# Editing a minibinder against a cupin domain protein

A site made mostly of loops, rich in glycine, proline and threonine, poses an awkward chemical problem. Much of what it offers is backbone, so a binder has to cover scattered nonpolar surfaces without leaving buried peptide groups short of hydrogen bonds. The target here was a cupin type-2 domain-containing protein from Pseudomonadota, and the binder was a helical minibinder of 65 residues.

Target sequence: MALKKPAVKRPKTKTAGAVKGGNGRYQFTLARVKDVPAGTGYSTSHGGVVEGKRMLVGYIHKARGTGSRMHTHKNEQFNYVVRGTLVGSVNGKRVKAPAGTLIYIPAMAPHTLVAAPDDEDVIFIAIKDLSQGIIGKAVDGTMAGPHYEKGFAPRTMTK

Starting binder: MEKLKTEKEFQEYFDILLAQVKQASEQTGYSPKKVAETLFEHQLSPTQQANKDEFRERYEKLKKQ

Co-folded model of the target and the binder:
């Protein structure tokens, strides 16, 4: 009885559009990884995402004066701030994280992080386990949108 | 963020948009149509915003009116 060869399946990512590591790919220039949404419905975050088997790393942008509403996700997460300053809260405790700061976010901890309007645009490295992809869920269950500081909301589009 | 130049690039980013709609619909309970409308109004990523009109047109055709 001949054994049927299994079909080769391409690895799927849990984050739409993310790049999968392994299978010959072991080195990545994060700033050049395809830019994907990282906060649909609640945040301005976007950037390149690389997924391994058990973890993901995102190179995430937030324009200054913009950020997230209160949200959660199954991933445990660390954020290392590369530039700019993240301001907000984790589990109800205030954080202010300029470049060089590491923020720890326990799994399912409610948190909000905004790029300070008086510093440069934020880049941070998000490090998460792969209990889910990079995009979490707003605590209020809505798609009411990102947080904008006064004067930083998008202008009305002209057509 | 630039206008996408090839059909391959366009399809890749359109597939990302479709995945956004699916995930947000599942998480919020809003219909996929409601979710897509909301994204197109206020919540596109920079690359999606730069190519908004073509993405909207493709999404409307996909709904099979």
């Amino acid at each position: 009885m001949a054994l049927k060869k299994p079909a080769v399946k391409r690895p799927k990512t849990k984050t739409a559009g993310a790049v999968k590591g392994g299978n010959g790919r072991y080195q990545f220039t994060l700033a050049r990884v395809k830019d994907v949404p990282a906060g649909t419905g609640y945040s301005t975050s976007h950037g390149g995402v690389v997924e391994g088997k058990r973890m993901l790393v995102g190179y995430i942008h937030k324009a200054r004066g913009t950020g997230s509403r209160m949200h959660t996700h199954k991933n445990e997460q660390f954020n290392y701030v590369v530039r700019g300053t993240l301001v907000g809260s984790v589990n109800g405790k205030r954080v202010k994280a300029p470049a060089g700061t590491l923020i720890y976010i326990p799994a399912m901890a409610p948190h909000t992080l905004v790029a300070a309007p008086d510093d440069e645009d934020v880049i941070f490295i998000a490090i998460k386990d792969l209990s889910q992809g990079i995009i979490g869920k707003a605590v209020d269950g809505t798609m009411a949108g990102p947080h904008y500081e006064k004067g930083f909301a998008p202008r009305t589009m002209t057509k | 963020m630039e206008k996408l130049k090839t059909e391959k690039e366009f399809q890749e980013y359109f597939d990302i948009l479709l995945a956004q709609v699916k995930q947000a619909s599942e998480q919020t309970g809003y219909s996929p149509k409601k979710v897509a409308e909301t994204l197109f109004e206020h919540q596109l990523s920079p690359t999606q915003q730069a190519n908004k009109d073509e993405f909207r047109e493709r999404y409307e055709k996909l709904k099979k009116q």

All structures and outcomes were computed predictions, and none was confirmed by experiment.

At the start, binder helix 1 ran from target Lys34 past Pro37 and Thr40 to the loop around Ile135, while helix 2 lay against target Met143. Each variant was made from the best design so far, called the reference, and compared with it.

1. Once Gln20Ser and Gln43Leu were introduced, the predicted interaction with the target weakened. In helix 1, Ser20 kept the hydrogen bond to target Thr40 but no longer packed against it. Binder loop residue Gln43 had bonded to the backbone of target Gly41 and Met143, whereas leucine found no lasting partner, and the pose shifted. Losing those polar links may have mattered, though neither edit was tested alone.

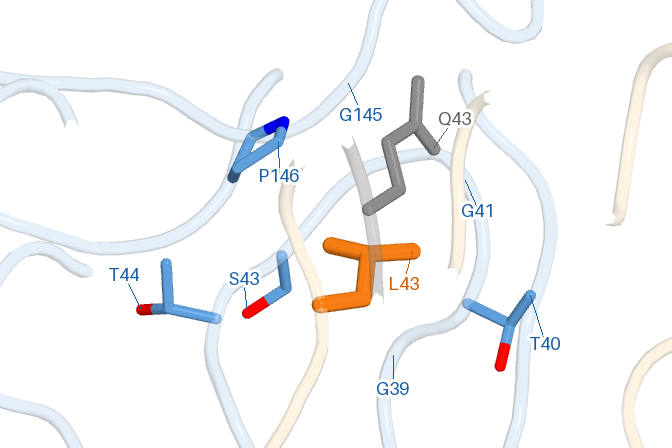
Binder Gln43Leu near target Gly41, Gly145 and Pro146, with the old side chain gray, the new one orange and target residues blue. Dashes in these pictures mark polar contacts in a single prediction; the description keeps to bonds found in a majority of the models.

2. As far as predicted binding went, Gln23Glu with Leu39Tyr was detrimental. Gln23 in helix 1 had hydrogen-bonded to the backbone of target Ile135, while glutamate only grazed target Lys14, perhaps because a carboxylate cannot replace an amide as a donor. In helix 2, Tyr39 traded target Met143 for Pro37 and Thr40, but binder Gln20 lost its own hold on that threonine.

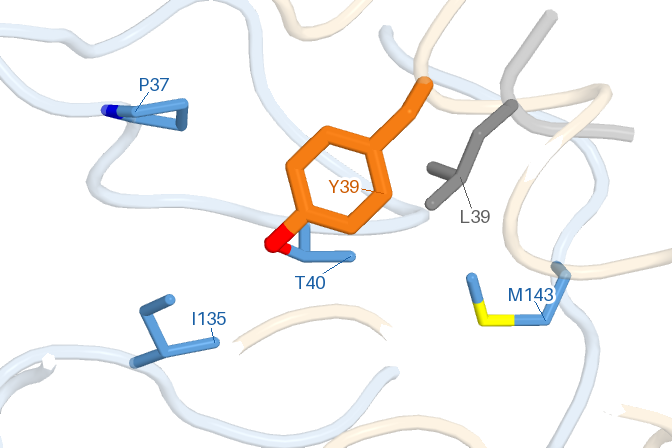
Binder Leu39Tyr with target Pro37, Thr40, Ile135 and Met143.

3. The modelled interface after Ala19Gly and Tyr30Arg was plausibly less stable. Tyr30, in the loop after binder helix 1, had rested against target Met143, which arginine hardly reached. Binder position 19 only brushed target Ala16 either way. Losing an aromatic partner for the methionine could explain the result, as could glycine loosening the helix.

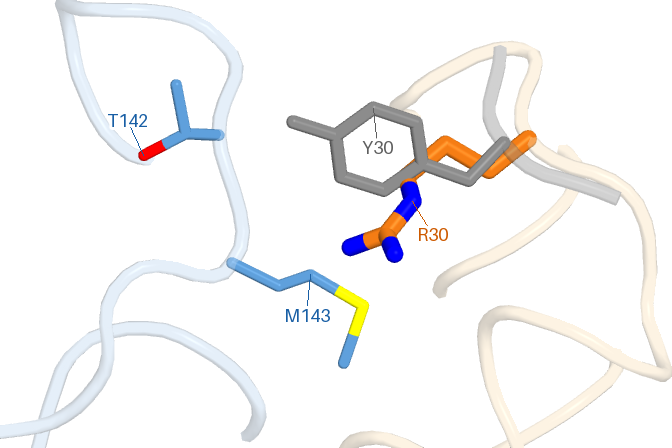
Binder Tyr30Arg beside target Thr142 and Met143.

4. Introduced into the reference, Leu39Tyr, Gln43Lys, Thr47Ile and Gln48Phe produced essentially no net change in predicted binding. In a shifted pose, Tyr39 and Phe48 lay against target Pro37, and the tyrosine also bonded to target Thr40. Lys43 exchanged the glutamine's partners for target Tyr148, Phe152 and Pro154, while Ile47 made no stable contact. Gains and losses apparently cancelled, and the starting design remained the reference.

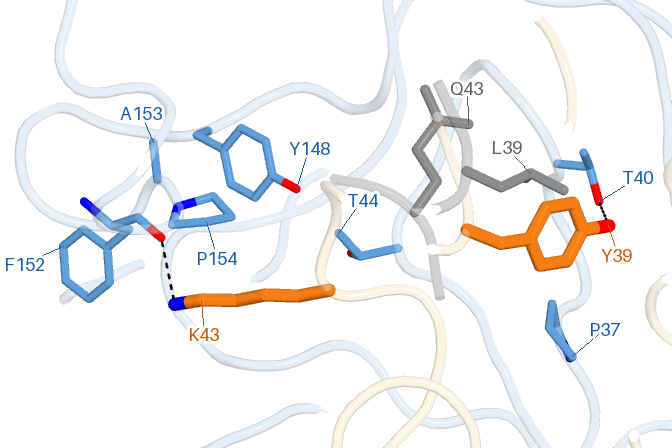
Binder Gln43Lys and Leu39Tyr near target Pro37, Thr40, Tyr148 and Pro154, with the old binder laid onto the new pose.

5. With Ile16Tyr and Gln49Pro in place, the computed interaction weakened sharply. Binder Ile16 had fitted against target Ala16, Gly17 and Pro37, while Gln49 had no regular partner. The variant could not be placed reliably, so any explanation is tentative: tyrosine may have been too bulky, and proline may have disrupted helix 3.

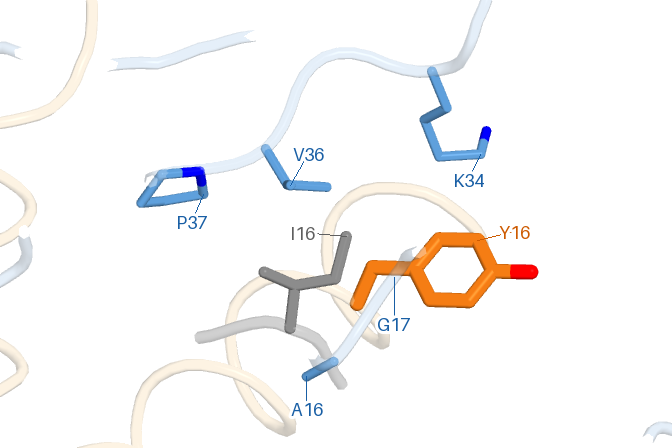
Binder Ile16Tyr among target Ala16, Gly17, Val36 and Pro37.

6. For predicted binding, Ala19Tyr with Gln20Trp was strongly detrimental. Binder Ala19 had just reached target Ala16, and Gln20 had covered target Pro37 and Thr40, hydrogen-bonding to the latter. No trustworthy pose emerged. Two adjacent large rings may have kept helix 1 from approaching the target loops.

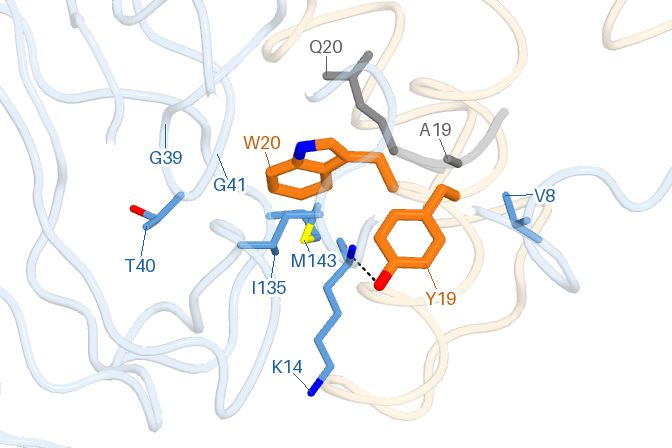
Binder Gln20Trp and Ala19Tyr near target Lys14, Thr40, Ile135 and Met143.

7. After Gln27Val and Tyr30Ser, the predicted interface was plausibly less stable. Binder Gln27 had bonded to the backbone of target Gly136 and leaned on Lys137, while binder Tyr30 had covered target Met143. The new pose was uncertain, but valine has no side chain able to form that bond, and serine offers little packing surface.

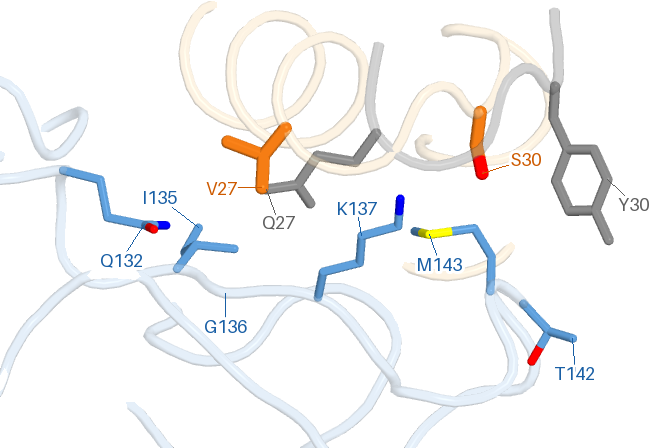
Binder Gln27Val and Tyr30Ser with target Gly136, Lys137 and Met143.

8. Added to the reference, Ala24Gln and Lys63Leu produced a gain in predicted binding. Ala24 in helix 1 had touched only target Met143. Glutamine kept that contact and extended to target Thr40, packing against it and bonding to its backbone. Binder position 63 had no steady contact before or after, making Gln24 the likelier, though unproven, contributor. Both edits were carried forward.

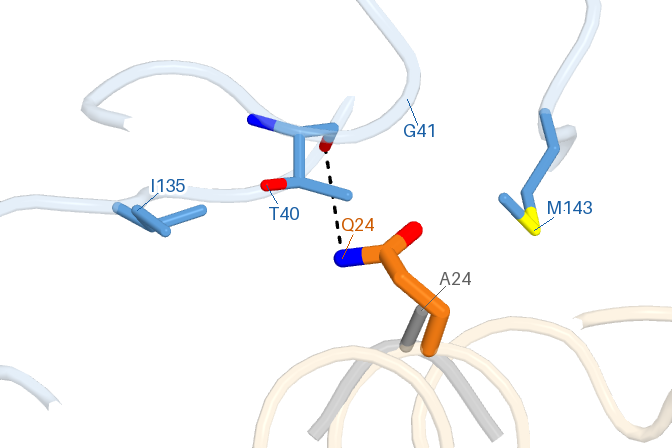
Binder Ala24Gln with target Thr40, Gly41, Ile135 and Met143.

9. Once Gln24Ser and Thr47Ser were made, the predicted interaction weakened greatly. No dependable pose was found. Serine was probably too short to bridge target Thr40 and Met143 as Gln24 had, and may have left an unpaired hydroxyl beside the methionine. Thr47 in helix 3 had only skimmed target Asp35, but its share could not be separated.

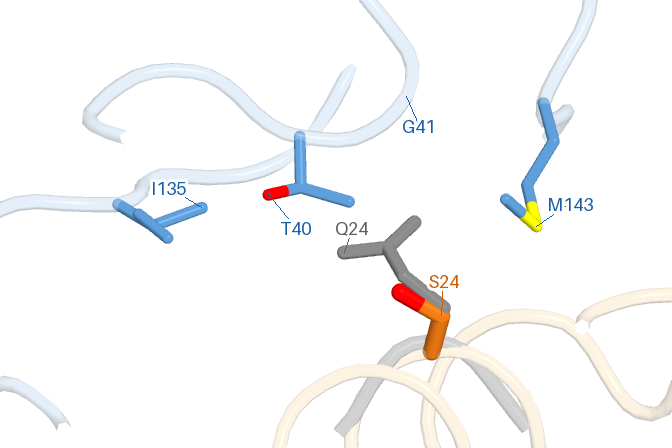
Binder Gln24Ser near target Thr40 and Met143, with the variant laid onto the earlier design's pose.

10. In terms of modelled binding, Glu12Trp with Thr28Asn was highly detrimental. Tryptophan still lay against target Lys34 but could not reproduce the glutamate's salt bridge. At the other end of helix 1, position 28 moved from target Thr142 to Lys137. The pose shifted, and binder Gln23 lost its bond to target Ile135, suggesting that one or both original residues had helped align the helix.

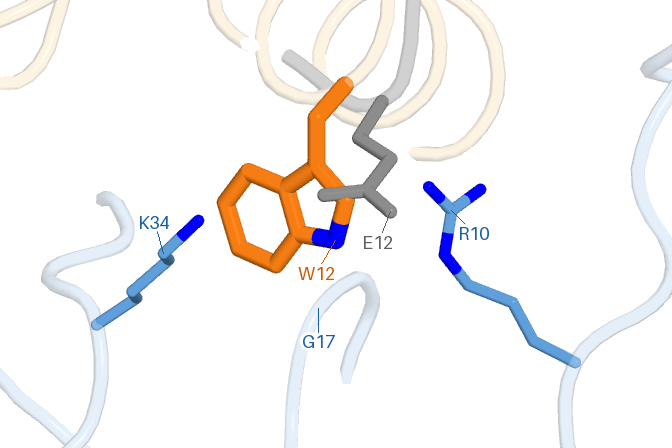
Binder Glu12Trp near target Arg10, Gly17 and Lys34.

11. The computed interface after Gln24Glu, Thr38Val, Gln48Trp and Lys52Val was plausibly more stable. In helix 3, Gln48 had scarcely met target Pro37, whereas tryptophan packed against it and bonded to the backbone of target Asp35. An indole suits such a spot, pairing a broad face with a hydrogen-bond donor. In the shifted pose, Glu24 lay against target Ile135 and Met143, Val38 kept the contact with that methionine, and Val52 had no steady partner. All four edits entered the reference, with individual credit unresolved.

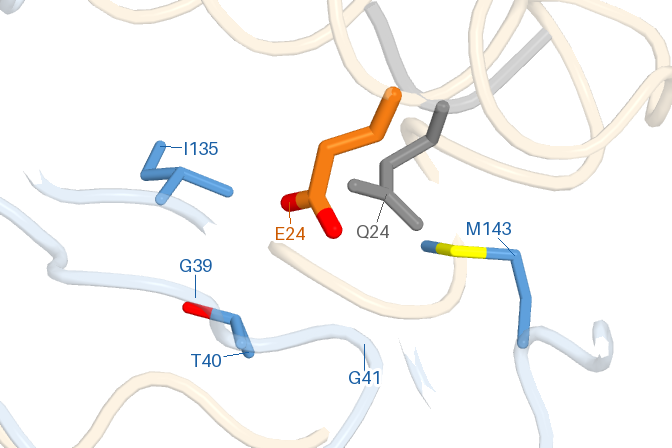
Binder Gln24Glu among target Thr40, Gly41, Ile135 and Met143.

12. Introduced into this reference, Tyr13Gly and Val35Gly produced a large loss in predicted binding. Binder position 13 no longer packed against target Lys34, and the salt bridge from binder Glu12 also disappeared. Gly35 retained little of the valine's contact with target Met143. Besides removing surface, the glycines may have destabilized helices 1 and 2.

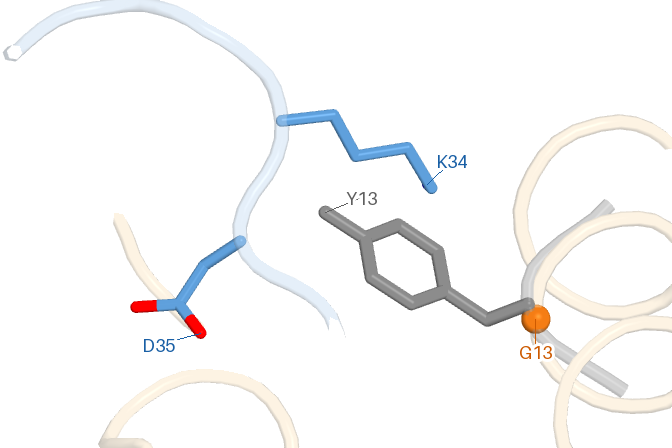
Binder Tyr13Gly beside target Lys34 and Asp35.

13. Once Gln23Ser and Gln43Arg were introduced, the modelled interaction weakened markedly. Ser23 lost the bond to the backbone of target Ile135, presumably for lack of reach. Binder Gln43, which in this reference touched target Pro37 and bonded to Thr40, gave way to an arginine lying against target Pro154. Binder Glu24 also lost target Met143, so the disturbance spread beyond the edits.

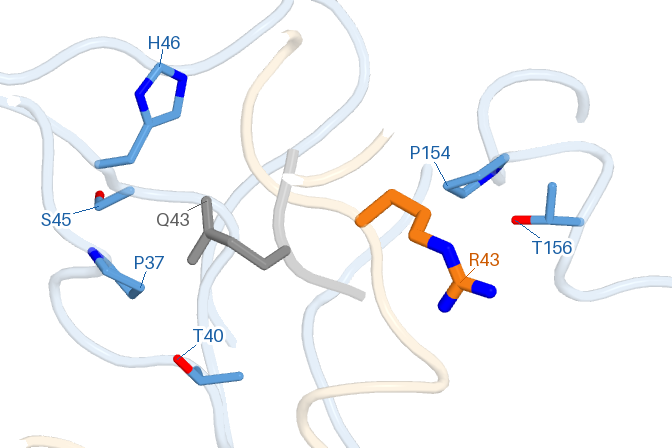
Binder Gln43Arg with target Pro37, Thr40 and Pro154.

14. As far as expected binding went, Gln23Ile with Val38Ser was severely detrimental. The isoleucine side chain could not hydrogen-bond to target Ile135, and Ser38 in helix 2 made only glancing contact with target Met143. Binder Glu24 and Thr28 also came off that methionine, consistent with a loosening of the cluster around it.

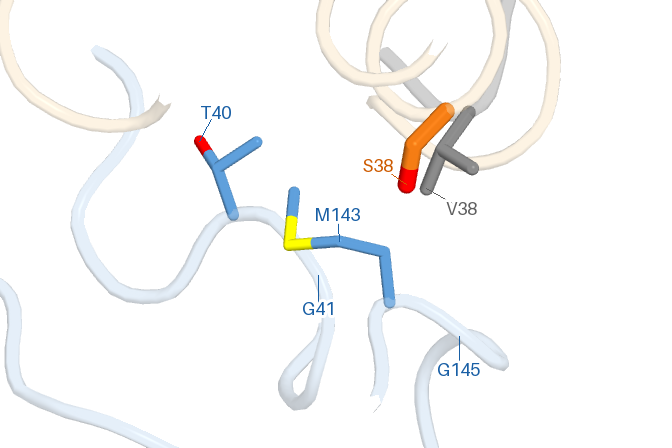
Binder Val38Ser near target Thr40, Gly41 and Met143.

15. The predicted interface after Leu39Tyr and Gln43Met was plausibly more stable. Binder Leu39 had by now settled on target Thr40, and tyrosine covered Pro37 as well. Met43 stayed on target Pro37 but gave up the bond to Thr40, whose backbone gained one from binder Glu24. Tyr39 had previously appeared in a losing and a neutral variant, so its value probably depended on its neighbours. Both edits were kept.

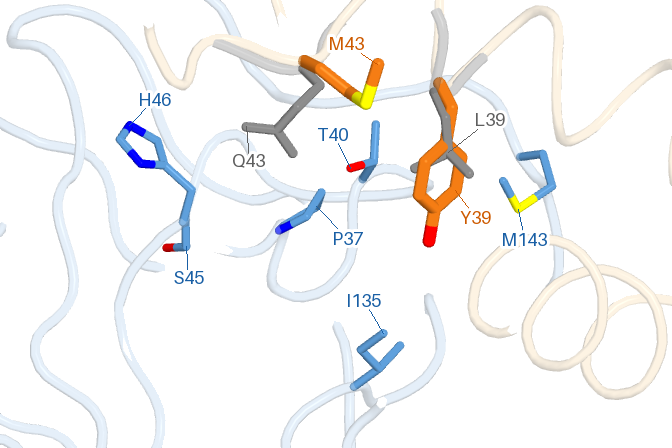
Binder Gln43Met and Leu39Tyr with target Pro37, Thr40 and His46.

16. Placed in the reference, Ile16Thr and Trp48Phe produced a large loss in computed binding. Binder Ile16 had covered target Ala16, Gly17 and Val36. The smaller, polar threonine kept only Gly17 and bonded to target Lys34, which lost its contacts with binder Glu12 and Tyr13. Phe48, lacking the indole donor, held neither target Asp35 nor Pro37. Either edit could have contributed.

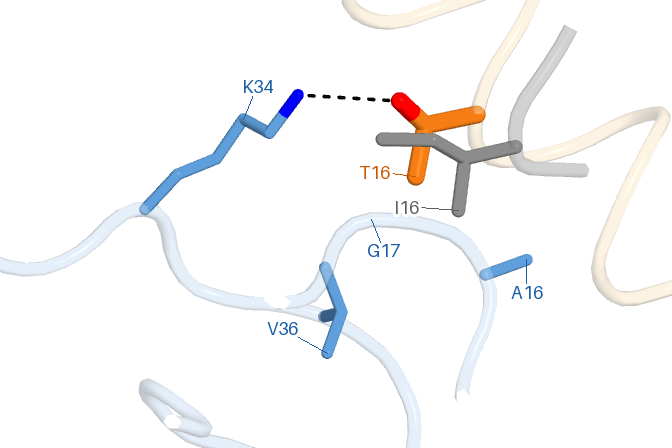
Binder Ile16Thr among target Ala16, Gly17, Lys34 and Val36.

17. With Glu24Trp and Trp48Asn introduced, the predicted interaction weakened drastically. The binder could not be positioned with confidence. Its Glu24 had nestled among target Gly39, Ile135 and Met143 and bonded to the backbone of Thr40 and Gly41, a space probably too tight for tryptophan. Asn48 would also offer target Pro37 much less surface.

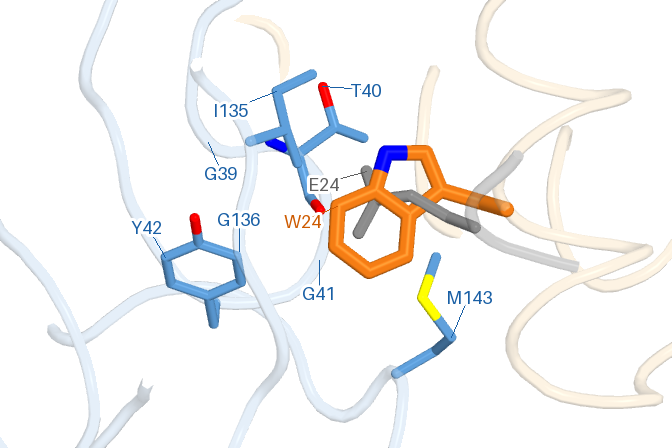
Binder Glu24Trp among target Gly39, Thr40, Gly41, Ile135 and Met143.

18. For predicted binding, the combination of Met1Gln, Glu24Ala, Val38Thr and Trp48Phe was about neutral. Ala24 kept only target Met143, and binder Gln23 and Gln27 lost bonds to the target backbone. In apparent compensation, Thr38 bonded to the backbone of target Met143, Phe48 covered target Val36 and Pro37, and binder Ser45 bonded to target Asp35. Binder position 1 had no lasting contact either way. The reference was retained.

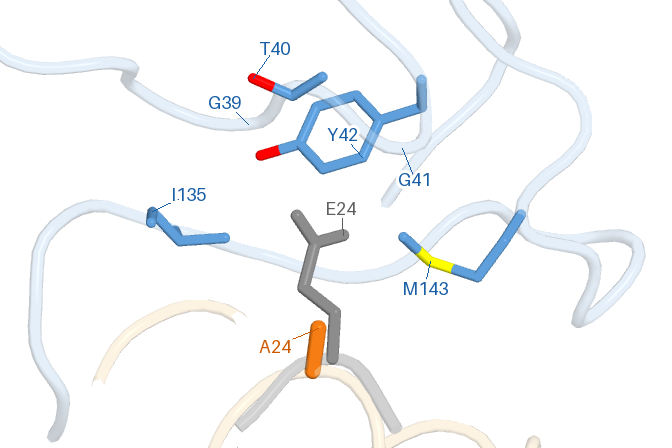
Binder Glu24Ala with target Thr40, Gly41, Ile135 and Met143.

The best design overall was variant 15, predicted to bind far better than the start. Its net edits were Ala24Glu, Thr38Val, Leu39Tyr, Gln43Met, Gln48Trp, Lys52Val and Lys63Leu.

Final binder: MEKLKTEKEFQEYFDILLAQVKQESEQTGYSPKKVAEVYFEHMLSPTWQANVDEFRERYEKLLKQ

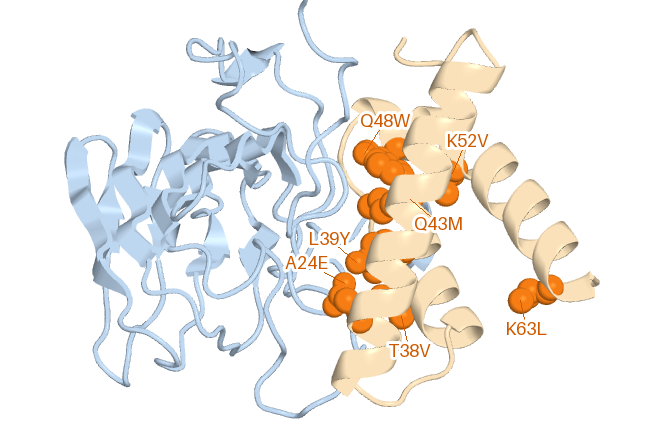
The final complex, with the target pale blue, the binder pale orange and side chains that differ from the start as orange spheres.

Since edits always came in groups, the preferences of single positions are inferences. The predictions favored close packing around target Met143 and Pro37. Binder Thr28, Tyr30, Val35 and Val38 surrounded the methionine, while aromatic residues at binder positions 39 and 48 and methionine at 43 covered the proline. At binder position 24, they favored glutamine or glutamate, slim side chains long enough to reach the target backbone, although alanine was workable in some settings.

Along binder helix 1, the predictions favored an acidic Glu12 and an aromatic Tyr13 against target Lys34, a nonpolar Ile16, and glutamines at 20, 23 and 27 to bond with exposed loop backbone. They disfavored variants that put large rings at binder positions 12, 16, 19, 20 or 24, serine at 24, 30 or 38, arginine at 30 or 43, or glycine or proline within a helix, as well as every variant that replaced Gln23.